The target is a bacterial polymerase beta nucleotidyltransferase domain-containing protein.

Target sequence: MNALIKEKVGLFLERLSDNGITPEKAYIFGSYAKGIENRLSDIDIAIISSGLSNDRFKERIRLMKIAYSVDSRIEPVPFNSATFVEEDPLVWEILTTGMLL

Starting binder sequence: DEELIRYYERKAGRSADVILAIEVMFEEGEDAEALLKMAEHKYLETRQIIRSLRRFIREGYPVAPALLRSYEEQYEAAKRLVRRLRERIRRERQ

Backbone model:
């Protein structure tokens, strides 16, 4: 993962904390984690926190409002800590192919 | 190849949710210039995915018609958002 992408991801995590969303864990996953990205690829970031509700769509909007000030390619995926479990196929993908931040 | 097709299958739902989220933020009156950048990104990304899936079909790979349709719908939604956001920005500058 190149240094510019790492810088953007780091800034996003800082902005989350500044807005009262403290990530307990965060992963980059998808094409960037698998090394199959191109210039048009999303930057998929899973954010795991007990401060995120189970309403994933509402929490996605909240995270996207912070992400768009950093980079329009960032696609955050919110997880309440209790729902970040291997039985979820997306969580399995994140744990097996993702990169812990 | 088949790994890329499976990747597109897994991302289709969350990709559609992102476009829907942009729509909601647009209706709420969020910063139109920031939303335009996101909508333009989704427009270009979905266009590329559609081109790839169509190529895979021509090459004989099994691509579910519903998968292609999902990305086509996302592309059209993103295109409408780009148009509407550009119109809003133009009006705000007048």

All structures and binding outcomes here are computed, and none has been measured.

The first mutant puts glutamate in place of Asp17, phenylalanine in place of Met38 and arginine in place of Glu45. After these mutations, the binder shows a predicted gain in affinity over the starting design. The longer Glu17 reaches a salt bridge with target Arg60. Phe38 keeps methionine's contacts with target Tyr68 and Ser72 and adds Met64 and Ala67. Arg45 lies against target Leu40, giving up a backbone hydrogen bond to target Asp42 but removing a like charge beside it. Any of these could help, and all three carry forward in the running best.

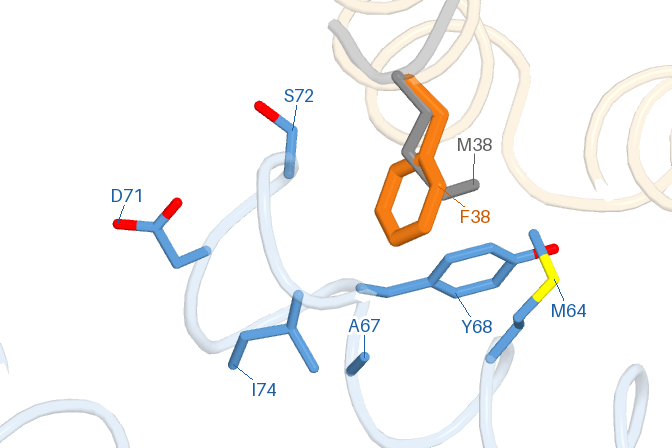
Phenylalanine (orange) in place of Met38 (gray), with target residues in blue, including Met64, Ala67 and Tyr68. Here and below, any dashes link polar atoms that lie close in one sampled model; the discussion ignores those that don't recur across predictions.

With methionine in place of Glu17, lysine in place of Ala21 and alanine in place of Glu28, this binder is predicted to grip the target far worse. No reliable bound arrangement emerges, so we infer from the old contacts: the glutamates paired with target Arg60 and Lys65, and a long, charged lysine probably fits poorly where alanine nestled among target Phe57, Ile61 and Met64.

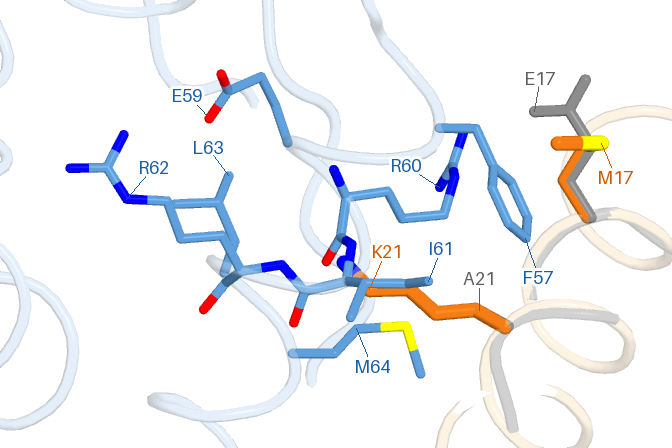
Lysine in place of Ala21 and methionine in place of Glu17, overlaid on the earlier pose near target Phe57, Arg60 and Ile61.

As for tyrosine in place of Lys11, lysine in place of Ile22 and phenylalanine in place of Leu44, the binder ends up with far worse predicted binding. Lys11 formed salt bridges with target Asp42, Asp44 and Glu75, whereas tyrosine hydrogen-bonds only to Asp42. Lys22 meets target Met64, and Phe44 stays on target Leu40. Removing a positive charge from the acidic cluster is a plausible cause.

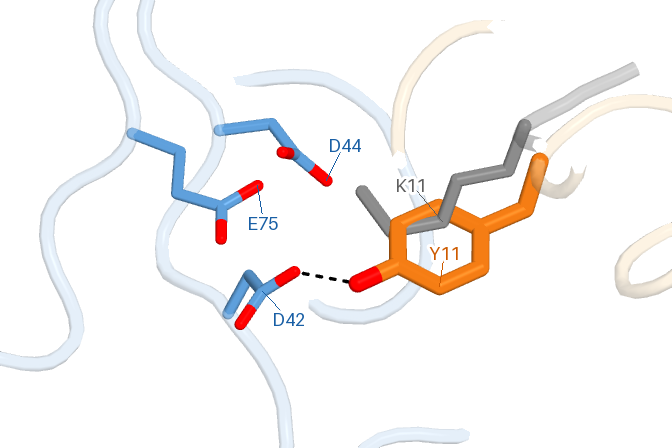
Tyrosine in place of Lys11, beside target Asp42, Asp44 and Glu75.

With tyrosine in place of Glu17, glutamine in place of Ala21 and aspartate in place of Glu30, the modelled binder appears to bind less tightly. Tyr17 rests against target Phe57 and Arg60 without the salt bridge. Gln21 gains hydrogen bonds but leaves target Ile61 and Met64, while Asp30 preserves the polar links to target Lys65 and Tyr68. The new bonds may not repay the lost charge pairing and hydrophobic fit.

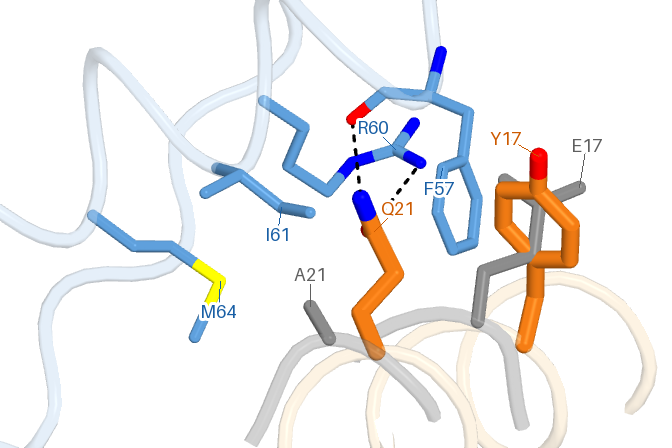
Glutamine in place of Ala21 and tyrosine in place of Glu17, with target Phe57, Arg60, Ile61 and Met64.

Next we examine isoleucine in place of Val24, glutamate in place of Arg45 and isoleucine in place of Gln48, and the result is a large predicted loss in binding relative to the running best. Ile24 finds no new partners. Glu45 again sets a negative charge beside target Asp42, and Ile48 cannot make glutamine's hydrogen bond to target Asn38. Both are likely costs.

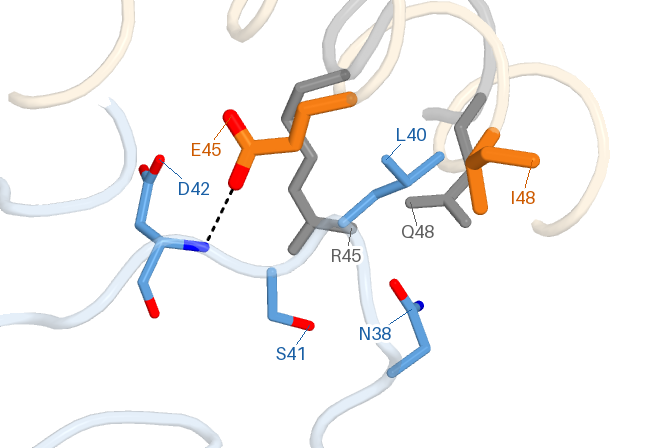
Glutamate in place of Arg45 and isoleucine in place of Gln48, near target Asn38, Leu40 and Asp42.

After receiving tryptophan in place of Tyr7, tyrosine in place of Leu20 and alanine in place of Lys42, the binder shows a loss in computed affinity. Trp7 exchanges a hydrogen bond to target Asp44 for contact with target Gly30, Tyr20 remains on target Phe57, and Ala42 drops a faint contact with target Asp42 and Glu75. No single cause stands out.

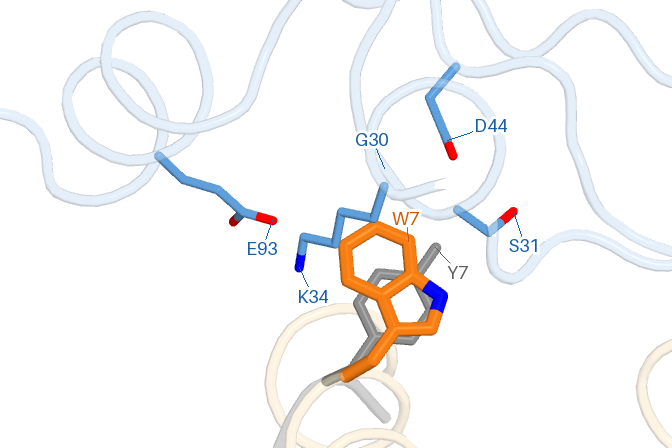
Tryptophan in place of Tyr7, near target Gly30, Ser31 and Asp44.

With glutamine in place of Arg14, isoleucine in place of Ala21 and arginine in place of Lys42, this binder is expected to grip the target worse. Arg42 gains salt bridges to target Asp42 and Glu75, but Gln14 leaves target Leu90. Ile21 adds contact with target Arg60 while binder Met25 loses target Met64, which may indicate crowding.

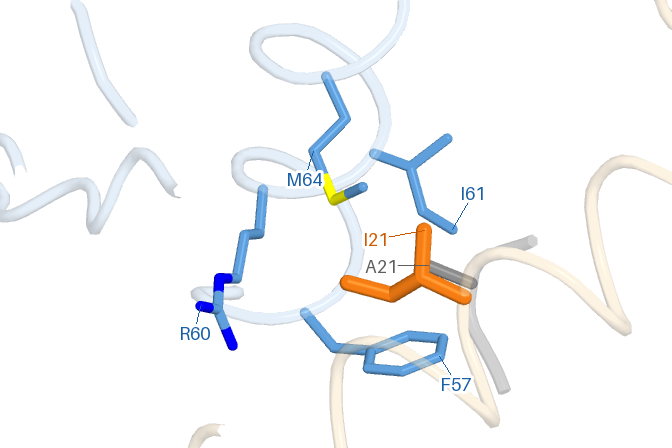
Isoleucine in place of Ala21, among target Phe57, Arg60, Ile61 and Met64.

As for phenylalanine in place of Leu4, aspartate in place of Tyr7 and proline in place of Lys37, the binder ends up binding better in the prediction. Leu4 had no stable partner, whereas Phe4 reaches the hydrophobic Ile36 of the target. Asp7 trades a hydrogen bond to target Asp44 for a salt bridge with target Lys34. Pro37, like the lysine, only grazes target Ser72. These gains seem to outweigh the salt bridges lost from binder Arg10 and Glu28. All three mutations carry forward in the new running best.

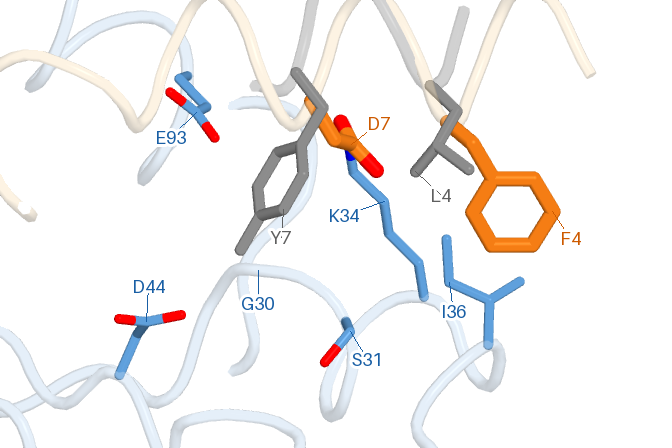
Aspartate in place of Tyr7 and phenylalanine in place of Leu4, near target Lys34, Ile36 and Asp44.

With tyrosine in place of Arg14, asparagine in place of Glu17 and methionine in place of Leu44, the binder appears, as modelled, to bind less tightly. Tyr14 keeps target Leu90 but loses target Phe29, and the shorter, neutral Asn17 gives up the salt bridge to target Arg60. Met44 still meets target Leu40, so the other two are likelier causes.

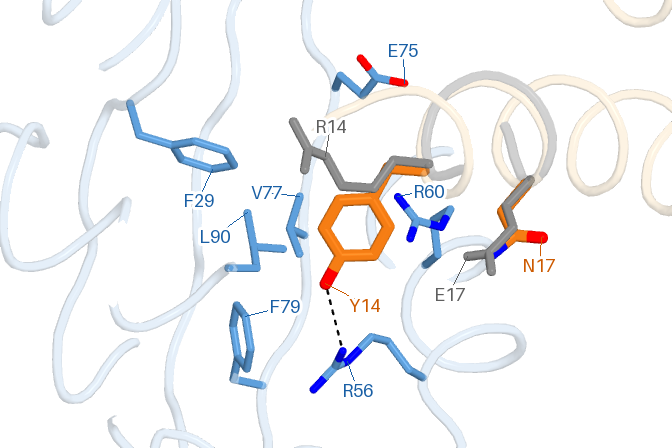
Tyrosine in place of Arg14 and asparagine in place of Glu17, with target Phe29, Arg60 and Leu90.

For the mutant with isoleucine in place of Val18, glutamine in place of Leu35 and threonine in place of Arg45, the computed result is a large loss in binding. Each position keeps its partners, and Ile18 even adds target Met64. Binder Glu30 and Gln48 lose their hydrogen bonds to target Tyr68 and Asn38, but the contacts do not readily explain so large a drop.

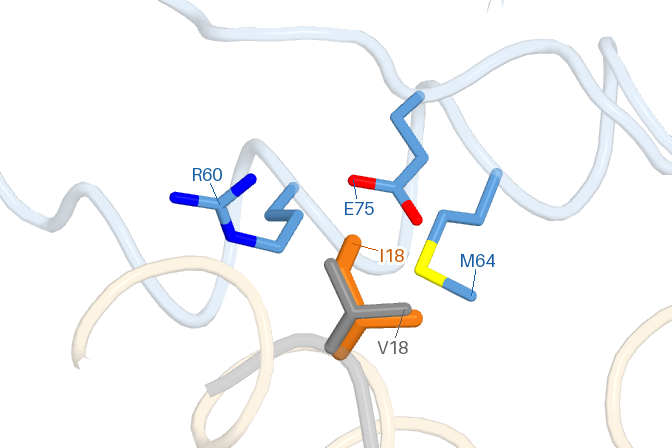
Isoleucine in place of Val18, beside target Arg60, Met64 and Glu75.

After taking valine in place of Leu20, valine in place of Phe38 and glutamine in place of Lys42, the binder shows a steep fall in predicted affinity. Val20 no longer reaches target Phe57, and Gln42 makes only glancing contacts. The binder shifts, moving position 38 from target Ala67, Tyr68 and Ser72 to target Ile61, Met64 and Lys65. The larger hydrophobic side chains may have held it in register.

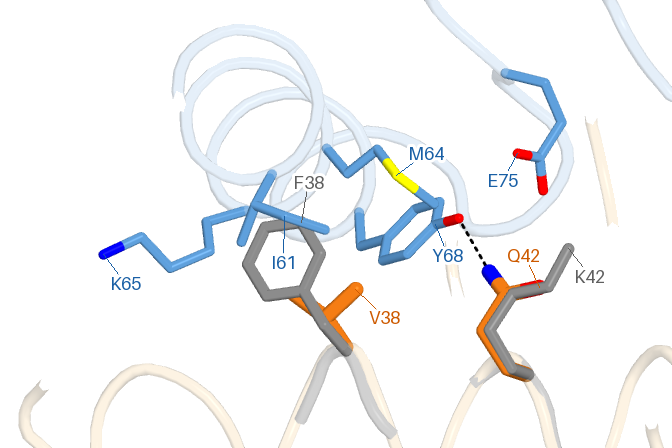
Valine in place of Phe38 and glutamine in place of Lys42, with the old binder overlaid on the new pose near target Met64 and Tyr68.

With tyrosine in place of both Lys11 and Val18, and glutamate in place of Met25, this binder is predicted to grip far worse. Tyr11 again offers hydrogen bonds where lysine made salt bridges, and Tyr18 bonds to the backbone of target Ile74. Glu25 pairs with target Lys65 but loses target Tyr68, and its charge probably suits the target's nonpolar Ile61 and Met64 poorly.

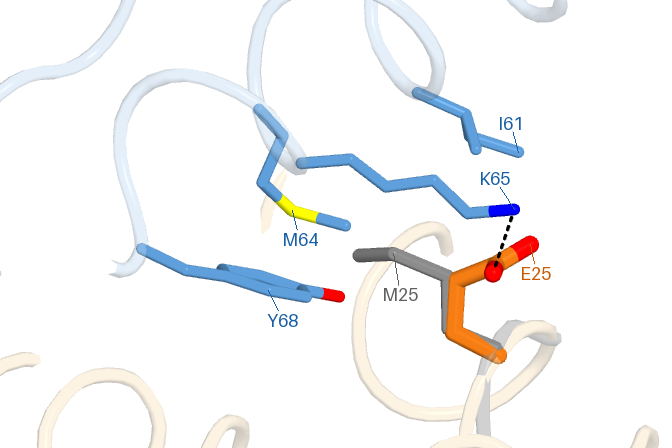
Glutamate in place of Met25, with target Ile61, Met64, Lys65 and Tyr68.

As for valine in place of Phe4, tyrosine in place of Met25 and threonine in place of His41, modelled binding ends up much weaker. Val4 scarcely reaches target Ile36. Tyr25 hydrogen-bonds to the backbone of target Lys58 but leaves target Met64, Lys65 and Tyr68. Thr41 loses histidine's contacts with target Leu40 and Arg73 and its hydrogen bond to target Asp42. The cost may be shared across these sites.

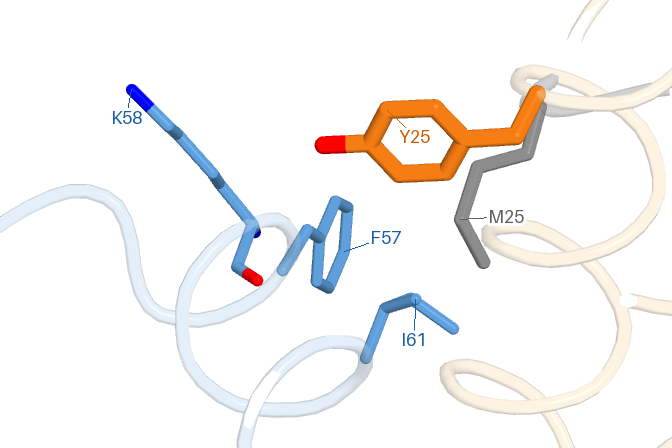
Tyrosine in place of Met25, with the old binder overlaid on the new pose near target Phe57, Lys58 and Ile61.

With proline in place of Val18, valine in place of Ala34 and aspartate in place of Leu35, the binder appears in the prediction to bind far less tightly. Its placement on the target is too uncertain to interpret. Val18 lay against target Arg60 and Glu75, and the other two against target Tyr68. Proline may disturb the binder's first helix, and aspartate is probably a poor neighbour for that aromatic ring.

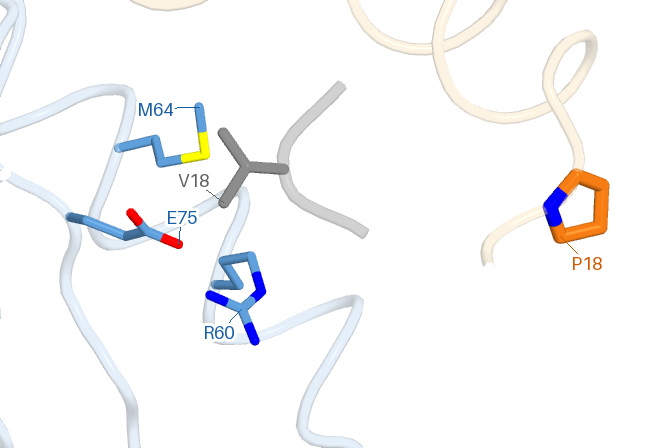
Proline in place of Val18, overlaid on the earlier pose beside target Arg60, Met64 and Glu75.

When we examine asparagine in place of Asp31, lysine in place of Pro37 and arginine in place of Glu87, predicted binding is about level with the running best, which is retained. Binder positions 31 and 87 have no lasting target contact, and position 37 still only brushes target Ser72. This suggests that proline contributed little to the earlier gain. Binder Glu30 loses its hydrogen bond to target Tyr68, so that bond seems dispensable.

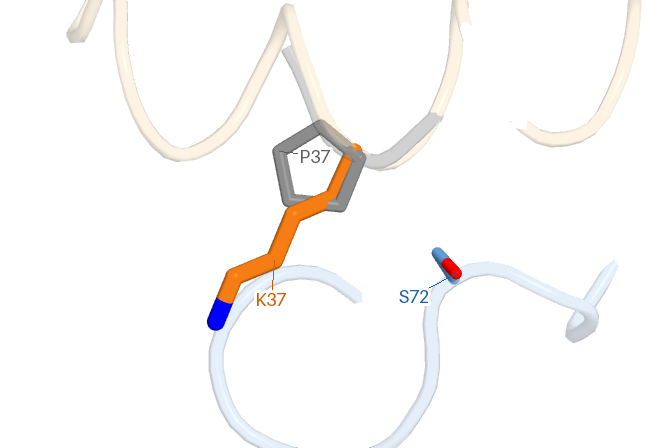
Lysine in place of Pro37, near target Ser72.

After receiving valine in place of Leu35, leucine in place of His41 and threonine in place of Arg45, the binder shows a loss in predicted affinity. Val35 falls short of target Tyr68. Leu41 keeps target Leu40 and Arg73 but cannot hydrogen-bond to target Asp42. Thr45 bonds to the backbone of target Leu40, apparently without compensating.

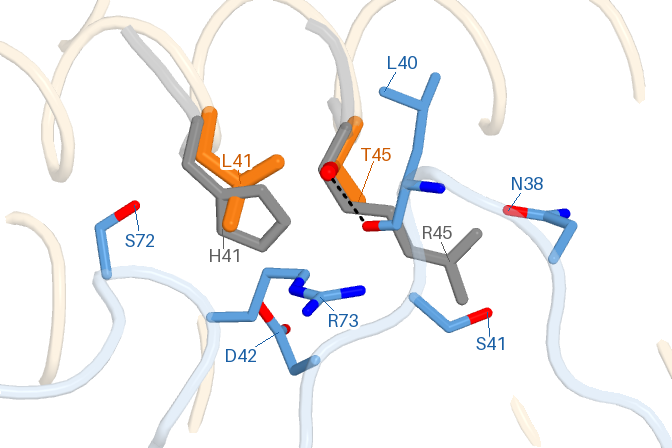
Leucine in place of His41 and threonine in place of Arg45, near target Leu40, Asp42 and Arg73.

The best design overall is the eighth mutant, which carries Phe4, Asp7, Glu17, Pro37, Phe38 and Arg45. It is predicted to bind far better than the starting design, with a confidently modelled interface.

Final binder sequence: DEEFIRDYERKAGRSAEVILAIEVMFEEGEDAEALLPFAEHKYLRTRQIIRSLRRFIREGYPVAPALLRSYEEQYEAAKRLVRRLRERIRRERQ

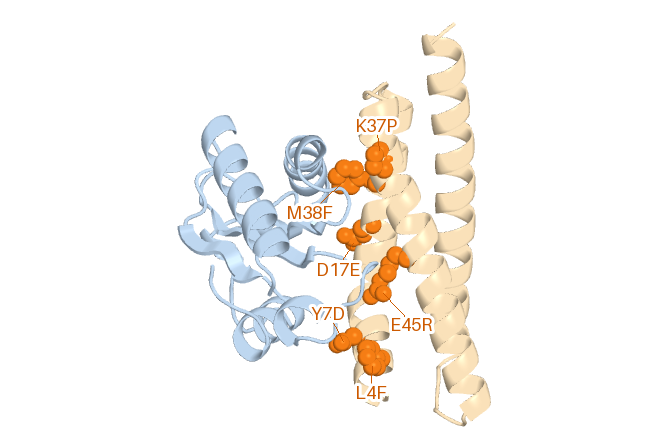
The final complex, with the target pale blue, the binder pale orange and the side chains that differ from the start as orange spheres.

Because the mutations come in groups, each position's preference is an inference. Along the target helix from Phe57 to Tyr68, the predictions favor nonpolar binder side chains of matched size: small Ala21, moderate Val18 and Val24, longer Leu20, Met25 and Leu35, and aromatic Phe38. Binder Phe4 adds a separate hydrophobic contact at target Ile36.

Around this core they favor complementary charges, with binder Lys11 at target Asp42, Asp44 and Glu75, binder Glu17 at target Arg60, and binder Asp7 at target Lys34. They also favor keeping binder Arg14 against target Phe29 and Leu90, and binder His41, Arg45 and Gln48 around target Leu40, where the histidine and glutamine supply hydrogen bonds to the surrounding loop.

In the binder, the predictions argue against enlarging position 21, shrinking 38, neutralizing 11 or 17, placing acids at 25, 35 or 45, and putting proline at 18.